# Design review: an antibody Fv against a nucleotidyltransferase domain-containing protein

The target is a nucleotidyltransferase domain-containing protein from Thermoproteota.

Target sequence: MEKVIRERLEELRRALEEARRFAVCASGVFGEVTAVLYGSYARRDFNEWSDIDVLVLVREGALPKNPLERLSTVVKCLLQTPLVEPVILTVEEFRALVRKRNPIAEDVARHGIVLVDDLGVGRALKSYT

Starting Fv, numbered sequentially along each chain: VH: QVQLVQSGAEVKKPGASVKVSCKASGYSITLFPMNWVRQAPGQGLEWMGNINPSGSSTNYNEKFKNRVTMTRDTSTSTVYMELSSLRSEDTAVYYCARLTFFYFAYWGQGTLVTVSS VL: DIVMTQSPDSLAVSLGERATINCKSSQSVLWSEYNINLLTWYQQKPGQPPKLLIYWASYRRSGVPDRFSGSGSGTDFTLTISSLQAEDVAVYYCQNGKNNRYTFGGGTKVEIK

Predicted structure:
């Protein structure tokens, strides 16, 4: 039991470090971002198959409309942090998910761990719960 | 946690249509393309097509383009695949699969469609 | 469409020995701008959906054992299981990820000799 607890804490720490490396790299791509770890690592219900889920919020106008093209903007970051599965939205798109009670928006608000908060959205996350 | 839950098995006659549903949870279907892949008994995997996250465009394998229609309902987080003019060779397990970075990390449990006279 | 050809169709390997599966594409699957090969490997056991093993030719998905590795570039790719385990008995598929048209190889069945 004690060994299992230490191993899970170490897995969480490695995931957080990788998520933070991705977030810093994404900040270099977009300039100003809010990046939030969410999903199973943020909730601490991860298993050996879990991805590292990172939400990146940017200002309007900086992103292709096609979501697959958005991933291309951060490919160089993903090469360095390959376990990260990013979701890249504008702040306005995220607000729309909040209004619709989208499960990602709720998970981010309840359990999200803020990695970078240039836009101030991270500080406001609790207000959406 | 991402989950894809498909509708139950179907038995159809030749010439009929089938509509398979795939309900997504743990993510938004407006963020990732949904793909459909089928597998005939004892055979390999065959990509059928996808629906763009916006829902405004589809991209079908030429083999199926005149018989397949993919749609979605964002209010129920559900994607649909309808295959018409069924033939016995359409007997297969039909999978929905979410595209990430040009690969499929998440798959539905599969829906067996049996086409028999 | 890019045609994916796997060899062999089936493979029998002793426990603890190396298994090697080949996949060839009819056109390059290289995303040349980023030097990424859009080639994916799946494992499928009877009655189950496929399970992602390797993406971008050589990146293991989280939770996939180190004995699985992918290599190759352009049109020629290899999945290697360095020390075959009983739970590795399955059918393995390669998949092209280029051009928004995702095609699969015919599969390779791996068995214990």

All structures here are computed, so every binding effect is a prediction rather than a measurement.

## Heavy-chain loops and light-chain CDR-L1

With leucine in place of heavy-chain Phe101, in CDR-H3, the predicted interface is more stable. The starting Fv has no reliable placement on the target, whereas Leu101 settles against the target's helical Leu71 and Val75. A branched aliphatic side chain may fit this hydrophobic patch better than a ring. This variant becomes the working design.

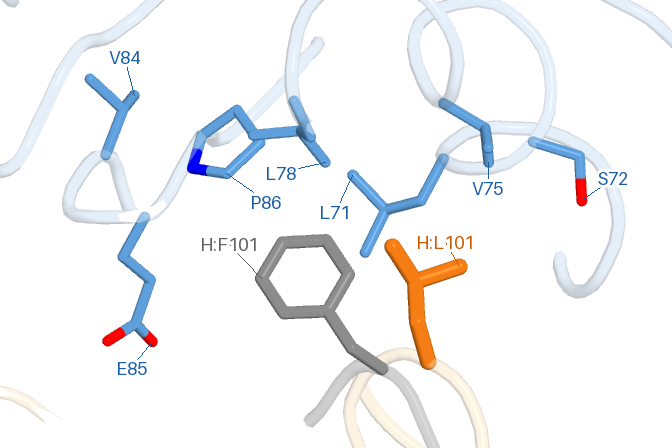
Leucine (orange) in place of heavy-chain Phe101 (gray), with target residues including Leu71, Ser72 and Val75 in blue. The close-ups each come from a single predicted structure, whose polar contacts are dashed; some don't hold up in repeat predictions, and the text doesn't count them.

For asparagine in place of heavy-chain Ser28 (CDR-H1) and methionine in place of heavy-chain Pro53 (CDR-H2), the prediction is sharply reduced binding. Ser28 only grazes target Leu97, Asn102 and Ile104, and Pro53 makes no consistent contact, yet the variant loses its defined pose. The contacts do not explain why, and neither mutation can be blamed individually. Both are dropped.

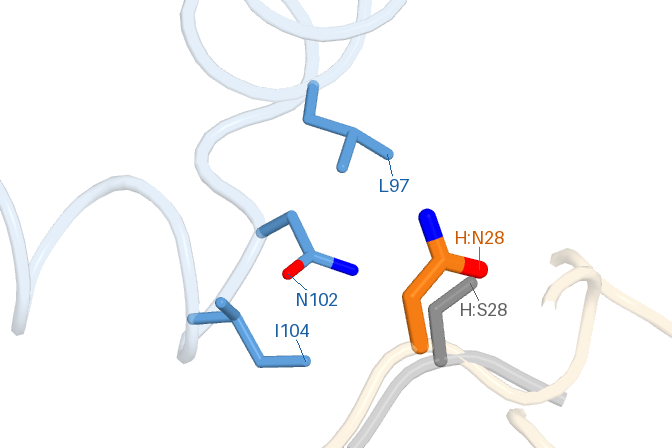
Asparagine in place of heavy-chain Ser28, overlaid on the earlier pose beside target Leu97, Asn102 and Ile104.

According to the prediction, a variant with tryptophan in place of heavy-chain Phe32 (CDR-H1) and histidine in place of light-chain Tyr34 (CDR-L1) binds much like the working design. The larger Trp32 keeps target Val87 and adds Leu71 and Glu85. His34 keeps target Val75 but loses Lys76 and a hydrogen bond to the Ser72 backbone. Target Leu68 changes partners, from heavy-chain Pro33 to Leu99. Neither mutation is kept.

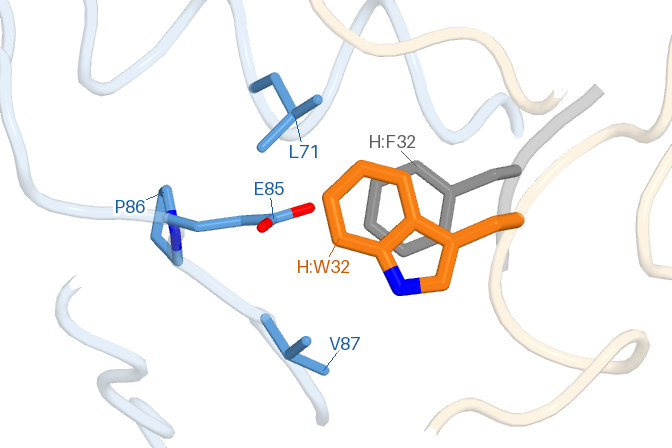
Tryptophan in place of heavy-chain Phe32, with target Leu71, Glu85, Pro86 and Val87.

With only histidine in place of light-chain Tyr34, the binder is expected to bind about as avidly as the working design. Histidine again retains just target Val75, and heavy-chain Phe32 loses target Val87. Tyrosine's hydrogen bond therefore seems dispensable. The working design stays unchanged.

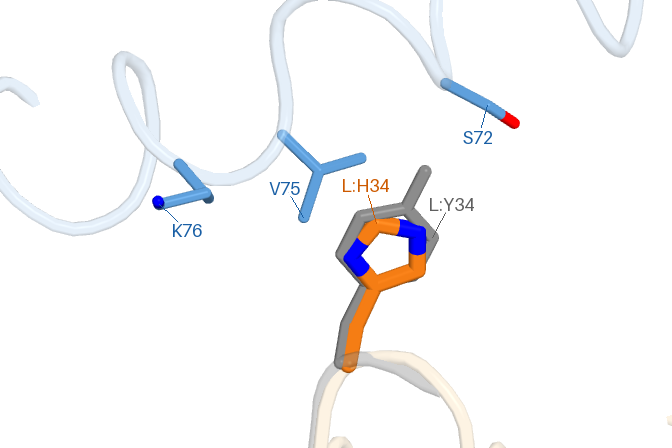
Histidine in place of light-chain Tyr34, with target Ser72, Val75 and Lys76.

With valine in place of light-chain Tyr34, predicted binding is far worse. Where tyrosine meets target Ser72, Val75 and Lys76, valine leaves the Fv without a dependable pose. Since histidine gives up the hydrogen bond harmlessly, the likelier need is the reach and flat face of an aromatic ring. Valine is discarded.

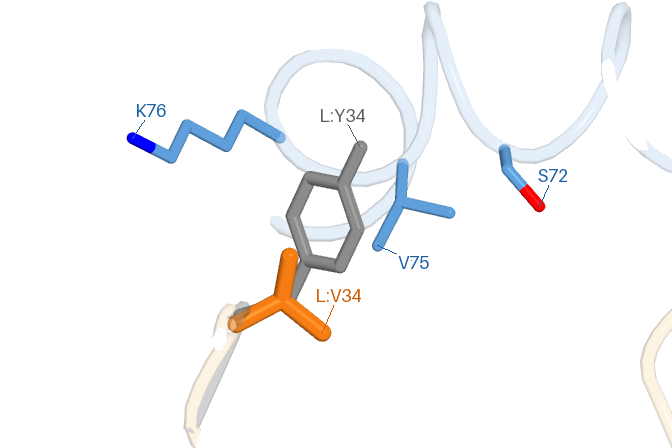
Valine in place of light-chain Tyr34, with target Ser72, Val75 and Lys76.

## CDR-H1 and the base of CDR-H3

The modeled interface with phenylalanine in place of heavy-chain Ser28 is far more stable. Serine's glancing contacts become packing against target Val87, Leu97, Asn102 and Ile104, suggesting that the ring fills a largely hydrophobic site that serine leaves open. Heavy-chain Pro53 gains target Leu68, while heavy-chain Phe32 loses target Val87 and light-chain Trp31 loses target Ser72. Phe28 joins the working design.

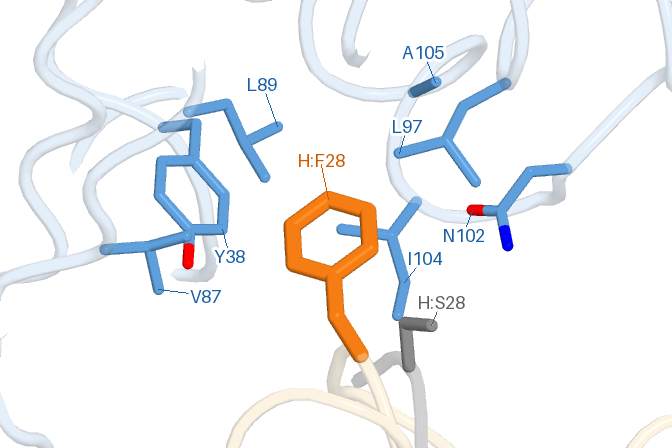
Phenylalanine in place of heavy-chain Ser28, with target residues including Val87, Leu97, Asn102 and Ile104.

For lysine in place of heavy-chain Ala105 (CDR-H3) together with histidine in place of light-chain Tyr34, the prediction is enhanced binding. Alanine has no lasting contact, whereas the long, positive Lys105 forms salt bridges with target Asp51 and Glu85, and light-chain Arg61 loses its bridge to that aspartate. His34 keeps only target Val75, while light-chain Trp31 and Tyr59 gain target Ser72 and Leu79, respectively. Histidine's earlier neutrality hints that charge pairing helps, but lysine is not tested alone. Both mutations carry forward.

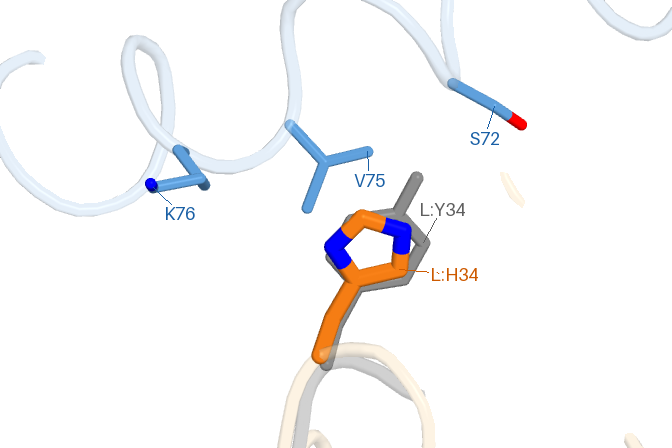
Histidine in place of light-chain Tyr34, beside target Ser72, Val75 and Lys76.

The variant with leucine in place of heavy-chain Pro33, in CDR-H1, is predicted to bind better than the working design. This position's contact shifts from target Leu68 to Pro67. Heavy-chain Phe28 adds target Ala105, and heavy-chain Leu31 adds target Val87 and Leu89, although light-chain Tyr59 loses target Leu79. Leucine may help seat the whole loop against the target's hydrophobic strand. It is kept.

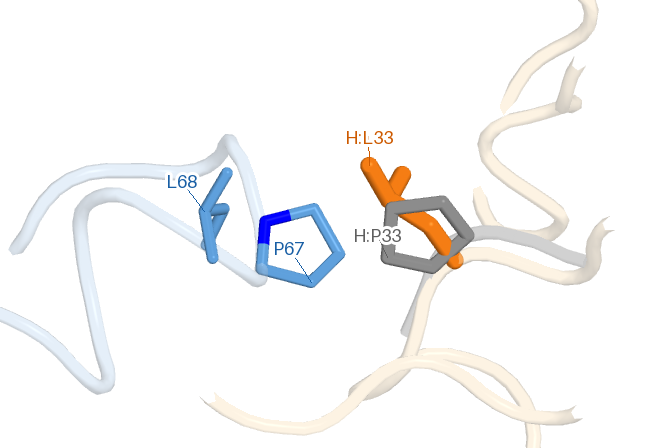
Leucine in place of heavy-chain Pro33, with target Pro67 and Leu68.

With tryptophan in place of heavy-chain Thr30, also in CDR-H1, expected binding is about as avid as before. Threonine brushes target Pro67, while tryptophan rests on target Leu97. However, heavy-chain Phe28 loses target Ala105 and heavy-chain Leu31 loses target Val87, so the bulk may merely redistribute packing. Thr30 stays.

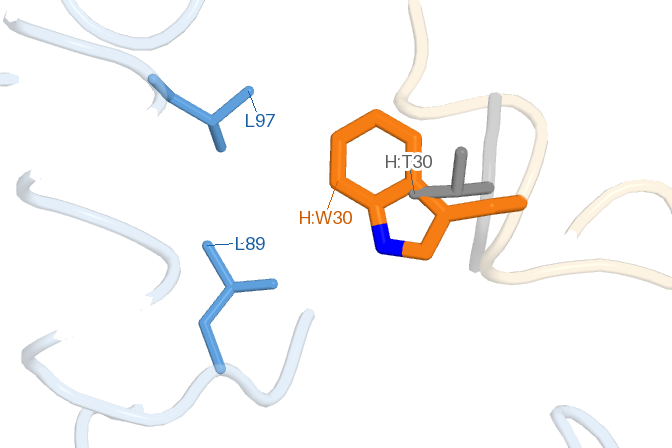
Tryptophan in place of heavy-chain Thr30, with target Leu89 and Leu97.

With valine in place of heavy-chain Leu31, modeled binding is about the same. Leucine reaches target Arg70, Val87 and Leu89, and the shorter valine retains only Val87. That hydrophobic contact apparently suffices, but the working design keeps leucine.

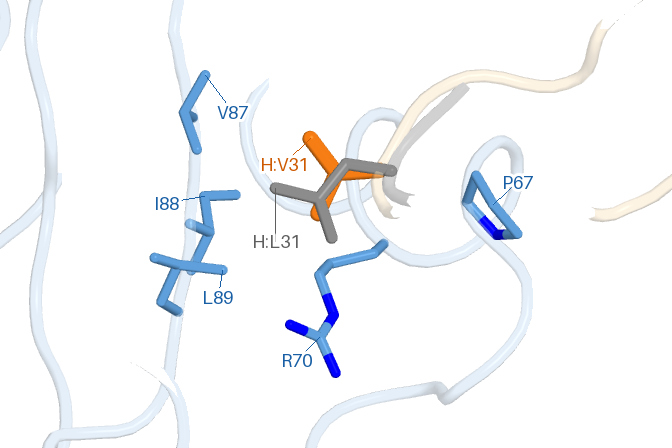
Valine in place of heavy-chain Leu31, with target residues including Arg70, Val87 and Leu89.

With valine in place of heavy-chain Leu31 and glycine in place of heavy-chain Arg98 (CDR-H3), the computed interface is less stable. Glycine removes arginine's salt bridge to target Glu85, and Val31 now only skims target Pro67. Heavy-chain Tyr106 moves its hydrogen bond from target Asp51 to Glu85. Because valine alone is neutral, losing arginine is the likely cause, perhaps through both lost charge and a looser loop. Neither mutation is kept.

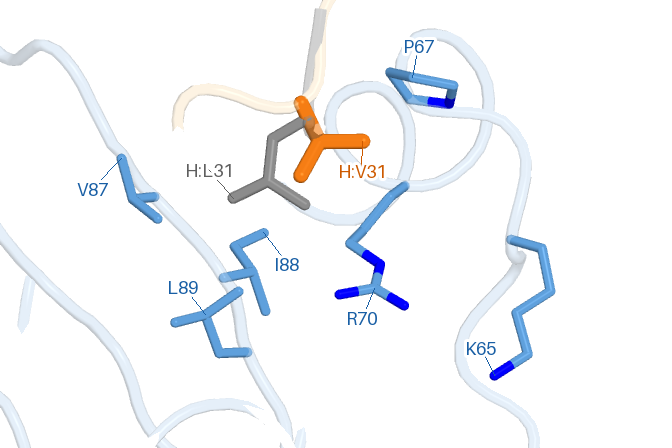
Valine in place of heavy-chain Leu31, with target residues including Pro67, Arg70, Val87 and Leu89.

## Along the target's helical stretch, Pro67 to Leu79

The variant with isoleucine in place of light-chain Trp56, in CDR-L2, is predicted to bind far worse than the working design. Tryptophan spans target Leu78 and Leu79, while isoleucine reaches only Leu79. Contacts also shift in CDR-H1, where heavy-chain Phe32 loses target Leu71 and heavy-chain Leu31 loses target Val87. The broad indole may help orient the whole Fv, and it stays.

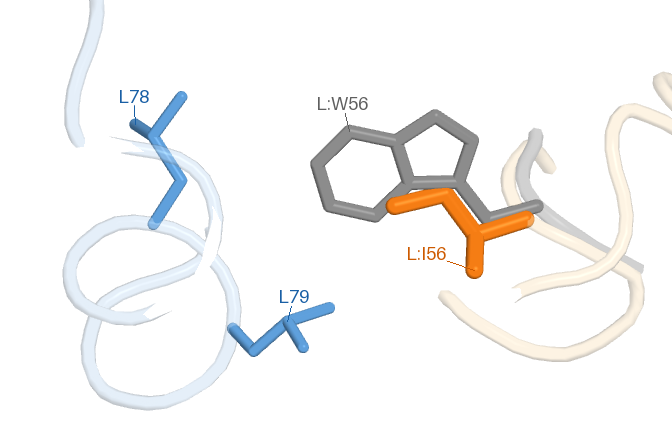
Isoleucine in place of light-chain Trp56, with target Leu78 and Leu79.

With asparagine in place of heavy-chain Leu101, the binder is expected to bind less avidly than the working design. Leucine lies against target Leu71, Ser72 and Val75, whereas asparagine makes only faint contacts. Heavy-chain Lys105 also loses its salt bridge to target Glu85. The two side chains are similar in size, so the amide's polarity probably suits this patch poorly. Leucine is retained.

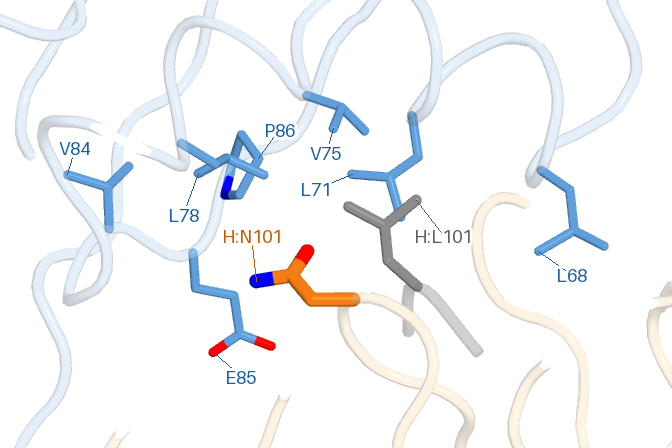
Asparagine in place of heavy-chain Leu101, with target residues including Leu71, Val75, Leu78 and Glu85.

For aspartate in place of heavy-chain Asn52, in CDR-H2, the prediction is essentially unchanged binding. Both residues sit against target Pro67, which suggests that shape matters more than charge here. Asn52 stays.

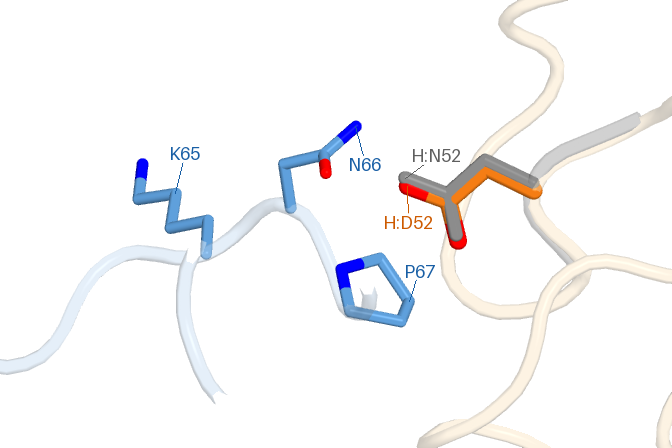
Aspartate in place of heavy-chain Asn52, with target Lys65, Asn66 and Pro67.

With phenylalanine in place of heavy-chain Leu33, predicted binding is worse. Like the original proline, the ring contacts target Leu68 rather than Pro67. Heavy-chain Asn52 cedes target Pro67 to heavy-chain Pro53, and heavy-chain Leu99 loses target Leu68. Leucine's advantage thus seems to involve its own fit, beyond simply removing proline. The mutation is dropped.

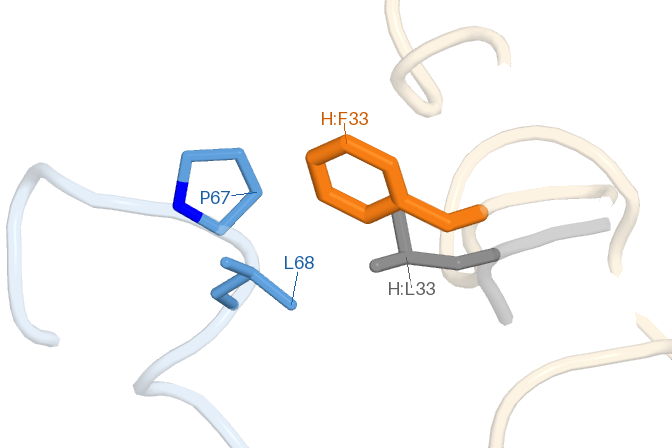
Phenylalanine in place of heavy-chain Leu33, with target Pro67 and Leu68.

## The whole interface

The best design carries heavy-chain Phe28, Leu33, Leu101 and Lys105, plus light-chain His34. Its interface is modeled with confidence, and it is predicted to bind far better than the starting Fv.

Final sequence: VH: QVQLVQSGAEVKKPGASVKVSCKASGYFITLFLMNWVRQAPGQGLEWMGNINPSGSSTNYNEKFKNRVTMTRDTSTSTVYMELSSLRSEDTAVYYCARLTLFYFKYWGQGTLVTVSS VL: DIVMTQSPDSLAVSLGERATINCKSSQSVLWSEHNINLLTWYQQKPGQPPKLLIYWASYRRSGVPDRFSGSGSGTDFTLTISSLQAEDVAVYYCQNGKNNRYTFGGGTKVEIK

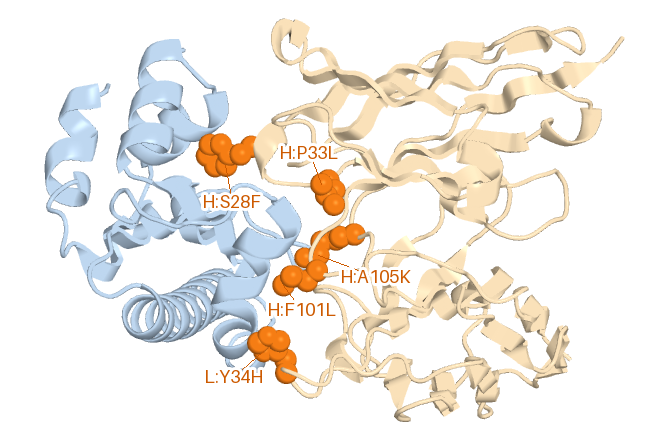
The final complex, with the target pale blue, the binder pale orange and side chains that differ from the start as orange spheres.

The predictions favor well-fitted hydrophobic packing. On the heavy chain, that means phenylalanine at 28 against target Val87, Leu97, Ile104 and Ala105, leucine at 33 against target Pro67, and leucine at 101 against target Leu71 and Val75. Heavy-chain position 31 accepts leucine or valine. On the light chain, they favor tryptophan at 56 across target Leu78 and Leu79, and tyrosine or histidine at 34 against target Val75. They also favor positive charge, from heavy-chain Arg98 and Lys105, facing the target's acidic Asp51 and Glu85.

The predictions argue against swapping those light-chain rings for smaller aliphatic side chains and, on the heavy chain, against a polar residue at 101, a bulky ring at 33 or removal of Arg98. Extra bulk at heavy-chain 30 or 32 and negative charge at heavy-chain 52 bring no evident predicted gain.